# Mutating an antibody against a C-type lysozyme inhibitor domain

The target was a C-type lysozyme inhibitor domain-containing protein from Neisseriaceae, possibly just one domain of it: MKHIASILLLALGMTAQATYAAPAKDLPLDDTNCIAQPLTVKRGETYHFRNTAGNVVLTIRPVSPDIIVKGPDGKRIALEKGTDIENGDGFSFADLDRKGRYSITFPRAGKVEQLCVNAAG

The starting binder was an antibody Fv, with heavy and light variable domains: VH: QVQLVQSGAEVKKPGSSVKVSCKASGYTDNGLYISWVRQAPGQGLEYLGYIYSSISLINYNEKFKGRVTITADKSTSTAYMELSSLRSEDTAVYYCARPRGGGLRTGGLDVWGQGTMVTVSS VL: DVVMTQSPLSLPVTLGQPASISCRSSQSDLDGDGKTNLNWFQQRPGQSPRRLIYKVSNRDSGVPDRFSGSGSGTDFTLKISRVEAEDVGVYYCMQRLGSSFTFGQGTKLEIK

Predicted structure:
């Protein structure tokens, strides 16, 4: 079930909230904790997700060294470059080790072919 | 109990290959993240590479330039390190290591295998 | 090309006395939370390495409190407040820069 929170806000009779509780752009993750299809992003666009597991790994393909990931404390989390076992392509990743709300900002418009937030290890 | 158990010692000829196994047990997570480090006799520790199979991540030390191949079999919780075109200077104890939990941000390498002696001699 | 330089390479110490091992990196590295991934390992004779300290100053589980780590930037120190016989071995610093690991040359601690 994808992010019923936006529907739930509407279902709670939110005439006041429609103006003040703008739906965050949640990462459109499916039940595998990945985007179901490529995501087209606009310059400066910010997405959010909540880490409830504690230890997860963010992976982004193709490699995207300039995106900005912030943790629940608002501090930037550095991305690292990985090499894919199967095809040798570069990709970006980060260990995310705290529960809470994270943000991902795309400073440039583009296409994200794959993005996952999966349990570490 | 968290353990890494490696395959036994090997004696190899120059120009051949060796494949060392590292079986992980006692872990509750589904990922297989294994680093490989070697130590020549009387020398220090030298990083070879790592595999983090759950996110399809591979990394090699550039020094070894295609001589090292690291693989994993998740169904047996076993990682492998293969070193090809062996030379006498490849004589070393080969260790596998991994973090007890978490990812790379915790520094890794807090659980070590017992080591595998590889001797390269004619 | 990151180089980790340890000093001294040989460290004879009297039982019960303090010991100090320096590690210098050829370049500074900070992760996204402003902390260096500088680690210390102990290798007792005939054994596999054991991690003592991670992220500069954090002791691993089961490591005695006589071991402490400090430093910043490119200069780091491992201290043993009172050396015991079981502390004999070789000590390595290690830094993870990006996806790669670099070890220092090692410091051999001996009881004199």
């Amino acid at each position: 079930m994808k992010h019923i929170a936006s529907i739930l806000l509407l279902a709670l009779g939110m005439t006041a909230q429609a103006t003040y509780a703008a739906p965050a752009k949640d990462l459109p993750l499916d039940d595998t904790n990945c985007i179901a299809q490529p995501l087209t992003v606009k310059r400066g666009e910010t997405y959010h997700f909540r880490n409830t597991a504690g230890n997860v790994v963010l992976t982004i393909r193709p490699v995207s060294p300039d995106i900005i990931v912030k943790g629940p404390d608002g501090k930037r989390i550095a991305l690292e470059k990985g090499t894919d076992i199967e095809n040798g392509d570069g990709f970006s990743f980060a260990d995310l080790d705290r529960k809470g709300r994270y943000s991902i900002t795309f400073p440039r418009a583009g296409k994200v072919e794959q993005l996952c937030v999966n349990a570490a290890g | 109990q968290v353990q890494l158990v490696q395959s036994g010692a090997e004696v190899k000829k120059p120009g051949s290959s060796v494949k060392v196994s590292c079986k992980a047990s006692g872990y509750t997570d589904n990922g297989l993240y294994i680093s490989w480090v070697r130590q020549a006799p009387g020398q220090g520790l030298e990083y070879l590479g790592y595999i983090y199979s759950s996110i399809s991540l591979i990394n090699y030390n550039e020094k070894f330039k295609g001589r090292v191949t690291i693989t994993a079999d998740k169904s047996t919780s076993t990682a492998y390190m293969e070193l090809s075109s062996l030379r006498s200077e490849d004589t070393a104890v080969y260790y596998c290591a991994r973090p007890r939990g978490g990812g790379l941000r915790t520094g890794g390498l807090d659980v070590w295998g017992q080591g595998t002696m590889v001797t390269v001699s004619s | 090309d990151v180089v980790m330089t340890q000093s001294p390479l040989s460290l004879p110490v009297t039982l019960g006395q303090p010991a100090s091992i320096s590690c210098r990196s050829s370049q500074s590295d900070l992760d996204g939370d402003g902390k260096t991934n500088l680690n210390w390992f102990q290798q007792r004779p005939g054994q596999s390495p054991r991690r003592l300290i991670y992220k500069v100053s954090n002791r691993d589980s089961g490591v005695p409190d006589r071991f402490s780590g400090s430093g910043s930037g490119t200069d780091f120190t491992l201290k043993i407040s009172r050396v015991e016989a079981e502390d004999v071995g070789v000590y390595y610093c290690m830094q993870r820069l990006g996806s790669s690991f670099t070890f220092g040359q090692g410091t051999k601690l001996e009881i004199k």

Numbering runs sequentially along each chain, not by an antibody scheme. All structures and outcomes here were computed predictions, with nothing measured in a lab.

The site lay on the target's strands and neighbouring loops. In CDR-H2, heavy Ser56 and Ile58 paired backbones with target Ile85 and Thr83, while heavy Ile55 and Leu57 covered a largely hydrophobic patch including target Val57, Phe91 and Phe93. CDR-H3 hydrogen-bonded to target Asp95, and light Arg96 in CDR-L3 formed a salt bridge with target Glu80.

Each candidate was made from the best design so far and compared with it.

## Serine in place of both heavy Asp29 and light Gly32

These mutations brought a large predicted loss and were discarded. Heavy Asp29 in CDR-H1 had grazed target Gly121, and light Gly32 in CDR-L1 had brushed target Arg76 to Ala78. The candidate could not be placed reliably on the target, so contacts offered no explanation.

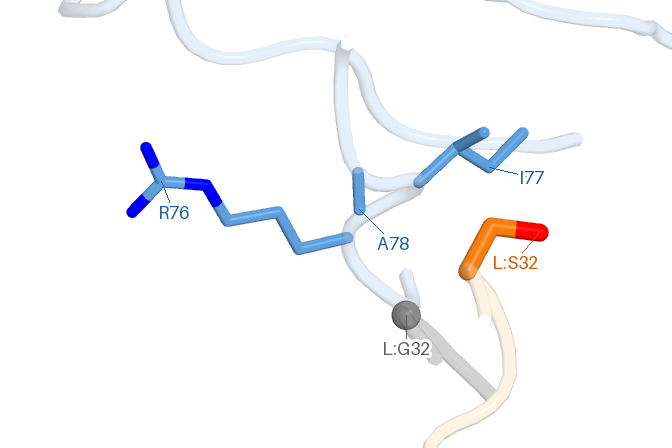
Serine in place of light Gly32, overlaid on the earlier pose beside target Arg76, Ile77 and Ala78, with the old residue gray, the new orange and the target blue. Each close-up shows one of several predicted models, with close polar atoms joined by dashes; only those that persist from model to model count as bonds in the text.

## Serine in place of heavy Asp29, methionine in place of heavy Leu104

This candidate was a poorer predicted binder and was dropped. Heavy Ser29 gained a hydrogen bond to target Gly121, but the methionine in CDR-H3 lost leucine's packing against target Phe93. Heavy Ser56 also lost its side-chain hydrogen bonds, and these losses may have outweighed the new bond.

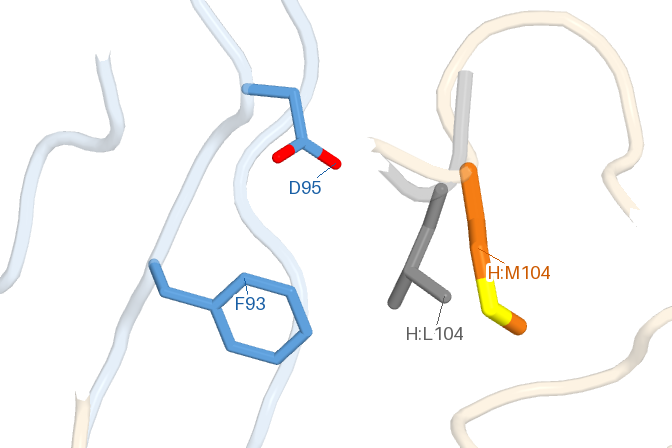
Methionine in place of heavy Leu104, with target Phe93 and Asp95.

## Valine in place of heavy Ile58, lysine in place of light Arg96

The modelled interaction got weaker, so neither mutation stayed. Lysine preserved the salt bridge to target Glu80. The shorter valine kept its backbone bond to target Thr83 but no longer packed against that residue, and heavy Ser56 again lost its side-chain bonds.

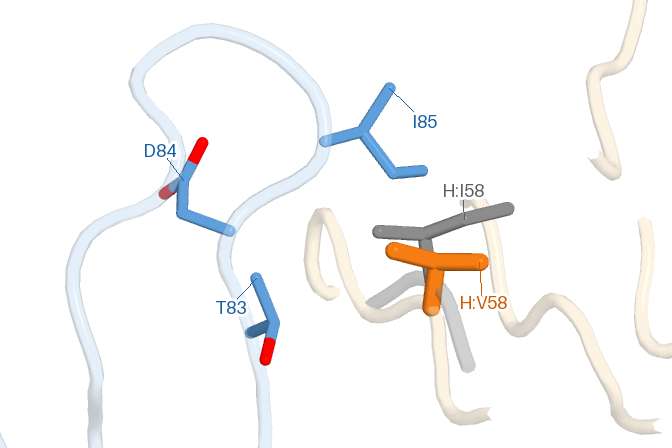
Valine in place of heavy Ile58, with target Thr83, Asp84 and Ile85.

## Valine, isoleucine and histidine in place of heavy Ser56, Leu57 and Gly103

This trio was predicted to be severely damaging and was rejected. Heavy Ser56 had hydrogen-bonded to target Asp84, heavy Leu57 had rested on the aromatic patch, and heavy Gly103 had skimmed target Asp95. No dependable complex emerged, leaving the cause uncertain, although valine lacks the hydroxyl that serine had used.

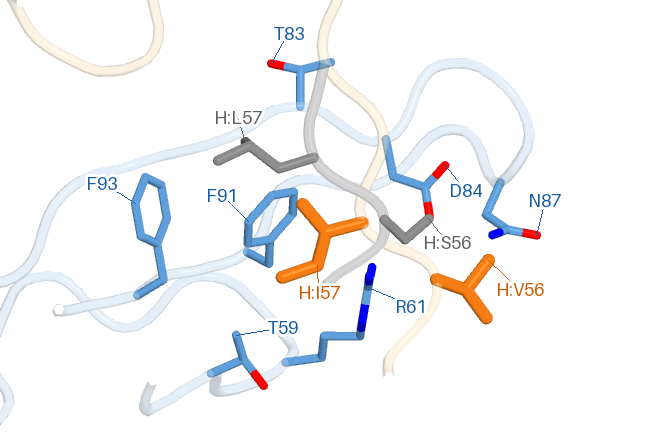
Valine and isoleucine in place of heavy Ser56 and Leu57, with target residues including Asp84, Phe91 and Phe93.

## Asparagine in place of heavy Ser56, valine in place of heavy Ile58

These CDR-H2 mutations were predicted to diminish binding and were set aside. Asparagine still bonded to target Asp84 but lacked serine's side-chain bond to the backbone of target Ile85. Valine again gave up packing on target Thr83, and heavy Ile55 lost its backbone bond to target Arg61.

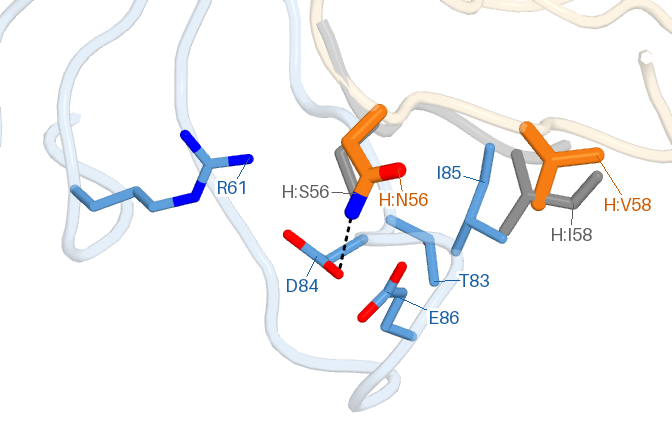
Asparagine and valine in place of heavy Ser56 and Ile58, with target Arg61 and Thr83 to Glu86.

## Tyrosine in place of heavy Gly103, lysine in place of heavy Arg105

Predicted binding was essentially unchanged, and the starting design stayed. Tyrosine added packing and a hydrogen bond at target Asn55, while lysine reproduced arginine's contacts with target Asp95. The extra CDR-H3 contact brought no evident benefit.

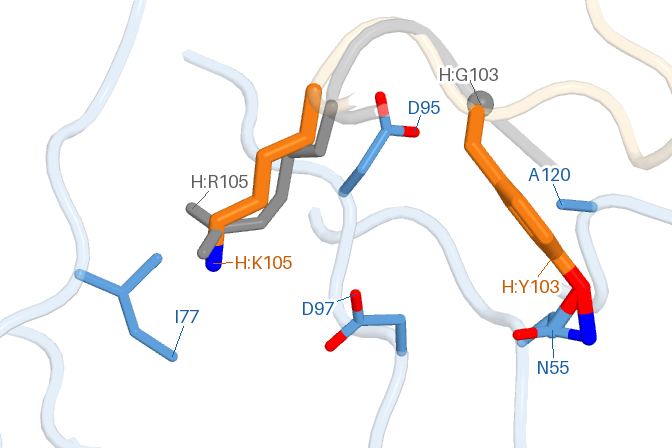
Tyrosine and lysine in place of heavy Gly103 and Arg105, with target residues including Asn55 and Asp95.

## Arginine in place of heavy Tyr52, asparagine in place of heavy Ser56

The pair produced a predicted gain and was carried forward. Heavy position 52 traded packing on target Val57 for a salt bridge with target Asp95, which lost its bond to the heavy Leu104 backbone. Asparagine retained only the backbone pairing with target Ile85, and light Ser99 gained a bond to the backbone of target Lys81.

A positive charge beside the acidic Asp95 was a plausible source of the gain, but arginine was never tried alone.

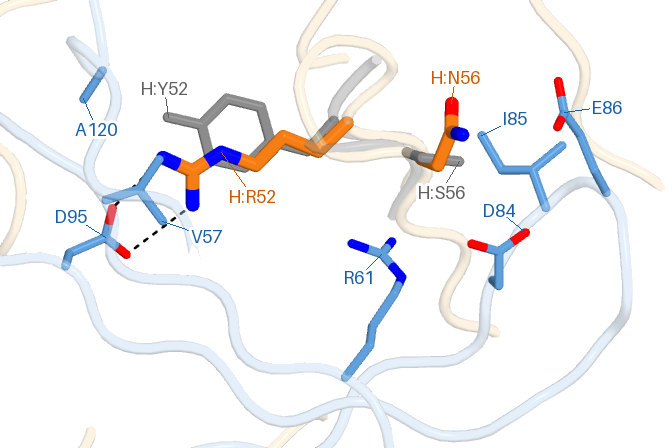
Arginine and asparagine in place of heavy Tyr52 and Ser56, with target residues including Val57, Ile85 and Asp95.

## Phenylalanine in place of heavy Ile55, lysine in place of heavy Arg105

The modelled interaction became much weaker, and both were dropped. Isoleucine had nestled against target Val57, Thr59 and Phe93, whereas phenylalanine touched target Val57 and Ala120. Lysine kept arginine's packing on target Asp97, but the light Ser99 bond disappeared. The ring may have been too bulky for isoleucine's niche.

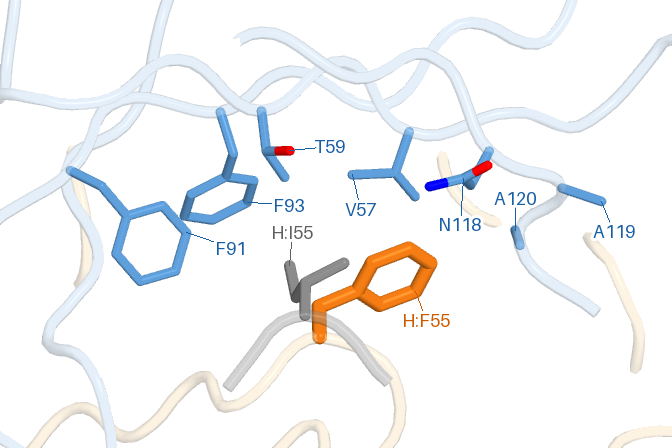
Phenylalanine in place of heavy Ile55, with target residues including Val57, Thr59, Phe93 and Ala120.

## Phenylalanine in place of heavy Ile58, alanine in place of light Arg96

A large predicted loss ruled this candidate out. Phenylalanine kept isoleucine's contacts and added target Asp84, but alanine lost the salt bridge to target Glu80, and the light Ser99 bond went too. The missing charge seemed the likelier cause, though neither mutation was isolated.

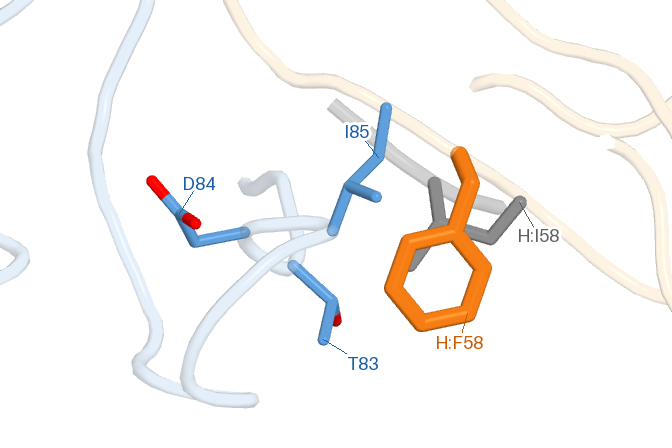
Phenylalanine in place of heavy Ile58, with target Thr83, Asp84 and Ile85.

## Serine in place of heavy Asp29, threonine in place of light Lys35

This pair was predicted to be tolerated, with no gain, and was not kept. Serine lay against target Gly121 as aspartate had, and light position 35 in CDR-L1 made no lasting contact with either side chain.

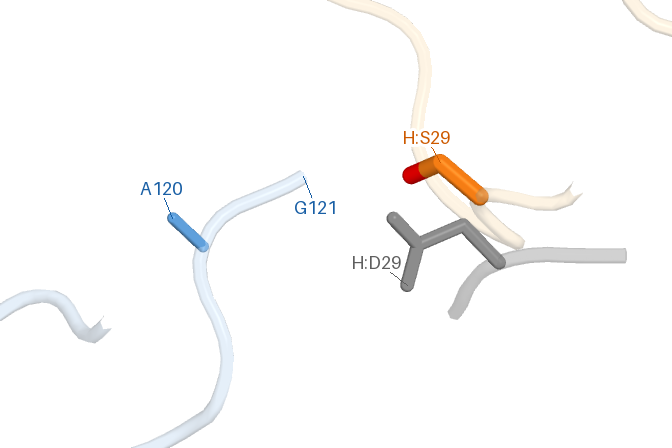
Serine in place of heavy Asp29, with target Ala120 and Gly121.

## Glutamine, phenylalanine and histidine in place of heavy Ile58, Gly103 and Arg105

The result was a far poorer predicted binder, which was discarded. Glutamine held the backbone bond to target Thr83 but lost the packing there. Histidine gave up arginine's contact with target Asp97, and phenylalanine, like glycine, found no steady partner. Reduced packing in both loops may have contributed.

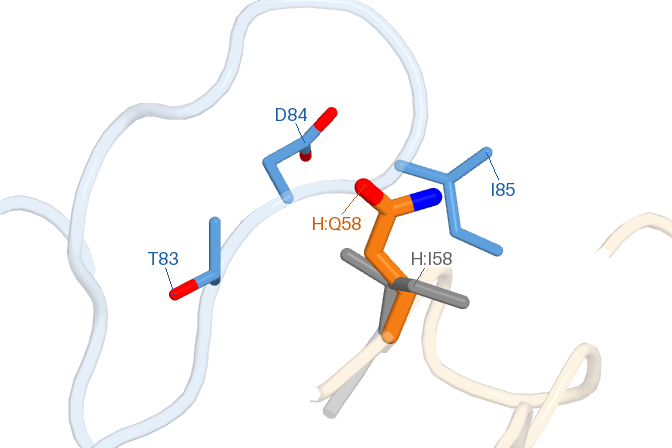
Glutamine in place of heavy Ile58, with target Thr83, Asp84 and Ile85.

## Aspartate in place of heavy Ser54, tyrosine in place of heavy Leu104

Together these were predicted to boost binding, and they joined the best design so far. Where serine had made no stable contact, aspartate in CDR-H2 hydrogen-bonded to the backbone of target Gly121. Tyrosine exchanged leucine's packing on target Asn55, Asp95 and Asp97 for target Ala120 and Gly121. Engaging the end of the target chain from two loops may have outweighed the loss of the light Ser99 bond.

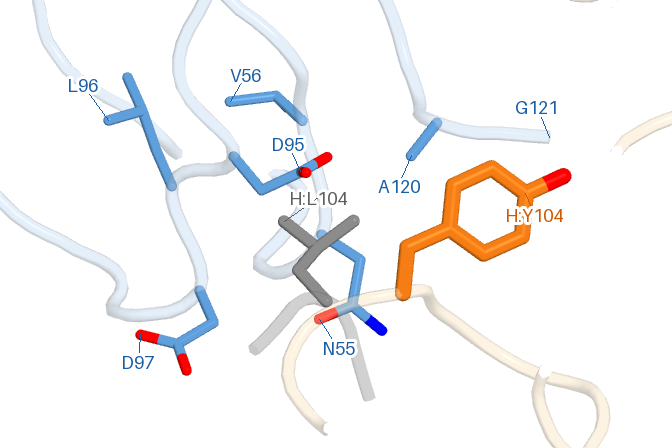
Tyrosine in place of heavy Leu104, with target residues including Asp95, Ala120 and Gly121.

## Valine in place of heavy Ile58, isoleucine in place of heavy Gly102

A predicted loss followed, and the pair was not adopted. Valine preserved the contacts at heavy position 58, but heavy Ile102 lost glycine's backbone bond to target Asn55. Heavy Tyr104 left target Ala120 and Gly121, and light Arg96 lost its salt bridge. Although heavy Tyr33 gained a bond to target Gly121, the pattern suggested an unfavourable shift of CDR-H3.

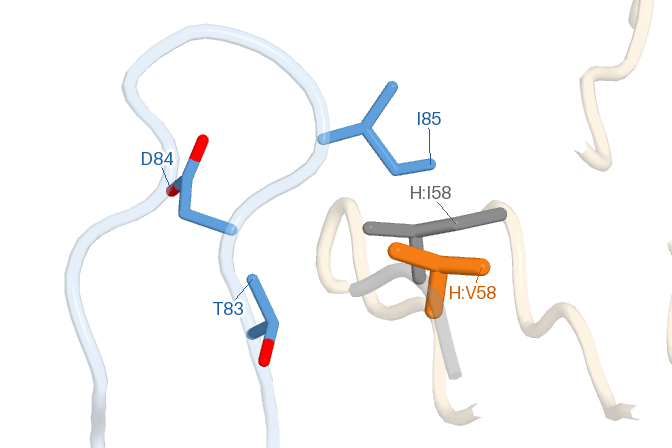
Valine in place of heavy Ile58, with target Thr83, Asp84 and Ile85.

## Valine, isoleucine and asparagine in place of heavy Ile58, Gly102 and Gly103

This combination was predicted to be advantageous, and all three mutations were kept. Heavy Gly103 had only grazed target Asn55, but asparagine packed there and hydrogen-bonded to target Asp97. Heavy Ile102 replaced glycine's bond to target Asn55 with packing, and valine preserved the strand contacts. Heavy Tyr104 added target Asp95, while heavy Asn59 and light Asp31 bonded to the backbones of target Lys81 and Ala78, respectively.

Only heavy Asn103 distinguished this candidate from the previous one, so it earned the credit in this setting, perhaps because its amide anchored CDR-H3 on a polar surface.

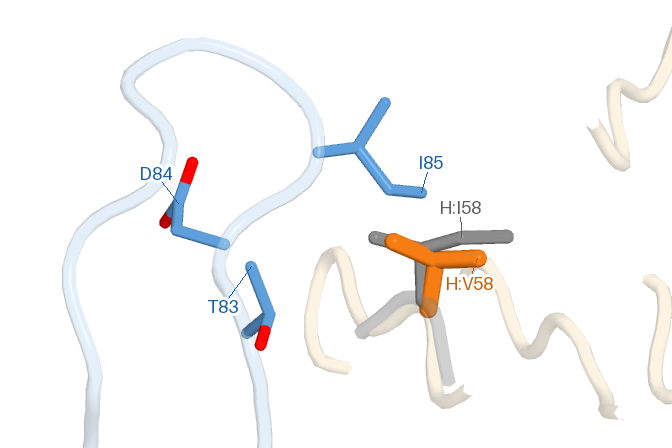
Valine in place of heavy Ile58, beside target Thr83, Asp84 and Ile85.

## Serine in place of heavy Arg100, glutamate in place of light Asp31

The modelled interaction weakened, and neither was retained. Heavy position 100 in CDR-H3 had no steady contact before or after. Glutamate touched target Ala78 without aspartate's hydrogen bond, and light Asp33 lost contact with target Lys75. The longer side chain may have displaced CDR-L1, and a new salt bridge from heavy Arg105 to target Asp97 did not compensate.

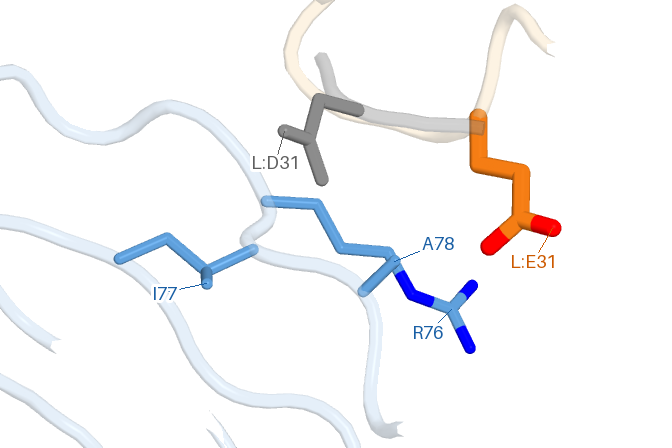
Glutamate in place of light Asp31, with target Arg76, Ile77 and Ala78.

## The resulting design

The overall best carried heavy Arg52, Asp54, Asn56, Val58, Ile102, Asn103 and Tyr104, with the light chain unchanged. It was a far better predicted binder than the start, with a confidently modelled interface.

Its sequence was: VH: QVQLVQSGAEVKKPGSSVKVSCKASGYTDNGLYISWVRQAPGQGLEYLGYIRSDINLVNYNEKFKGRVTITADKSTSTAYMELSSLRSEDTAVYYCARPRGINYRTGGLDVWGQGTMVTVSS VL: DVVMTQSPLSLPVTLGQPASISCRSSQSDLDGDGKTNLNWFQQRPGQSPRRLIYKVSNRDSGVPDRFSGSGSGTDFTLKISRVEAEDVGVYYCMQRLGSSFTFGQGTKLEIK

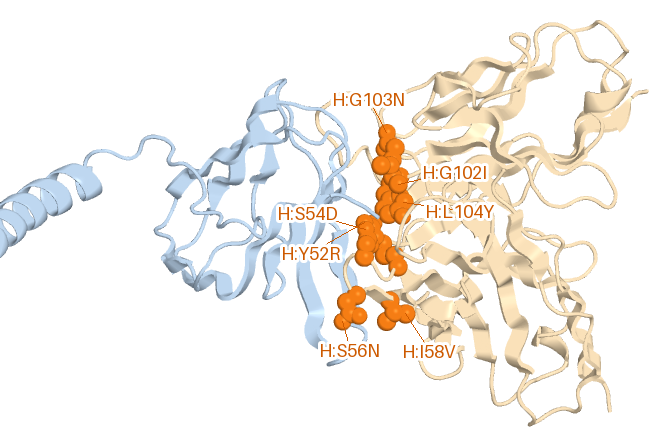
The whole complex, with the target pale blue, the binder pale orange and the mutated side chains as orange spheres.

## What this target wanted from a binder

The predictions favoured a CDR-H2 whose backbone paired with target Thr83 and Ile85, with aliphatic heavy Ile55 and Leu57 over the hydrophobic patch. Isoleucine or valine served at heavy position 58, though valine showed no benefit of its own.

Around that core, they favoured positive charges at heavy 52 and light 96, facing target Asp95 and Glu80. They also favoured heavy Asp54 together with Tyr104 at the target's chain end, and heavy Asn103 beside target Asn55 and Asp97.

Candidates fared worse in the predictions with phenylalanine at heavy 55 or 58, glutamine at heavy 58, alanine at light 96, larger residues at light 31 or 32, or heavy Ile102 without Asn103. These would be the choices to avoid first, bearing in mind that each came with other mutations.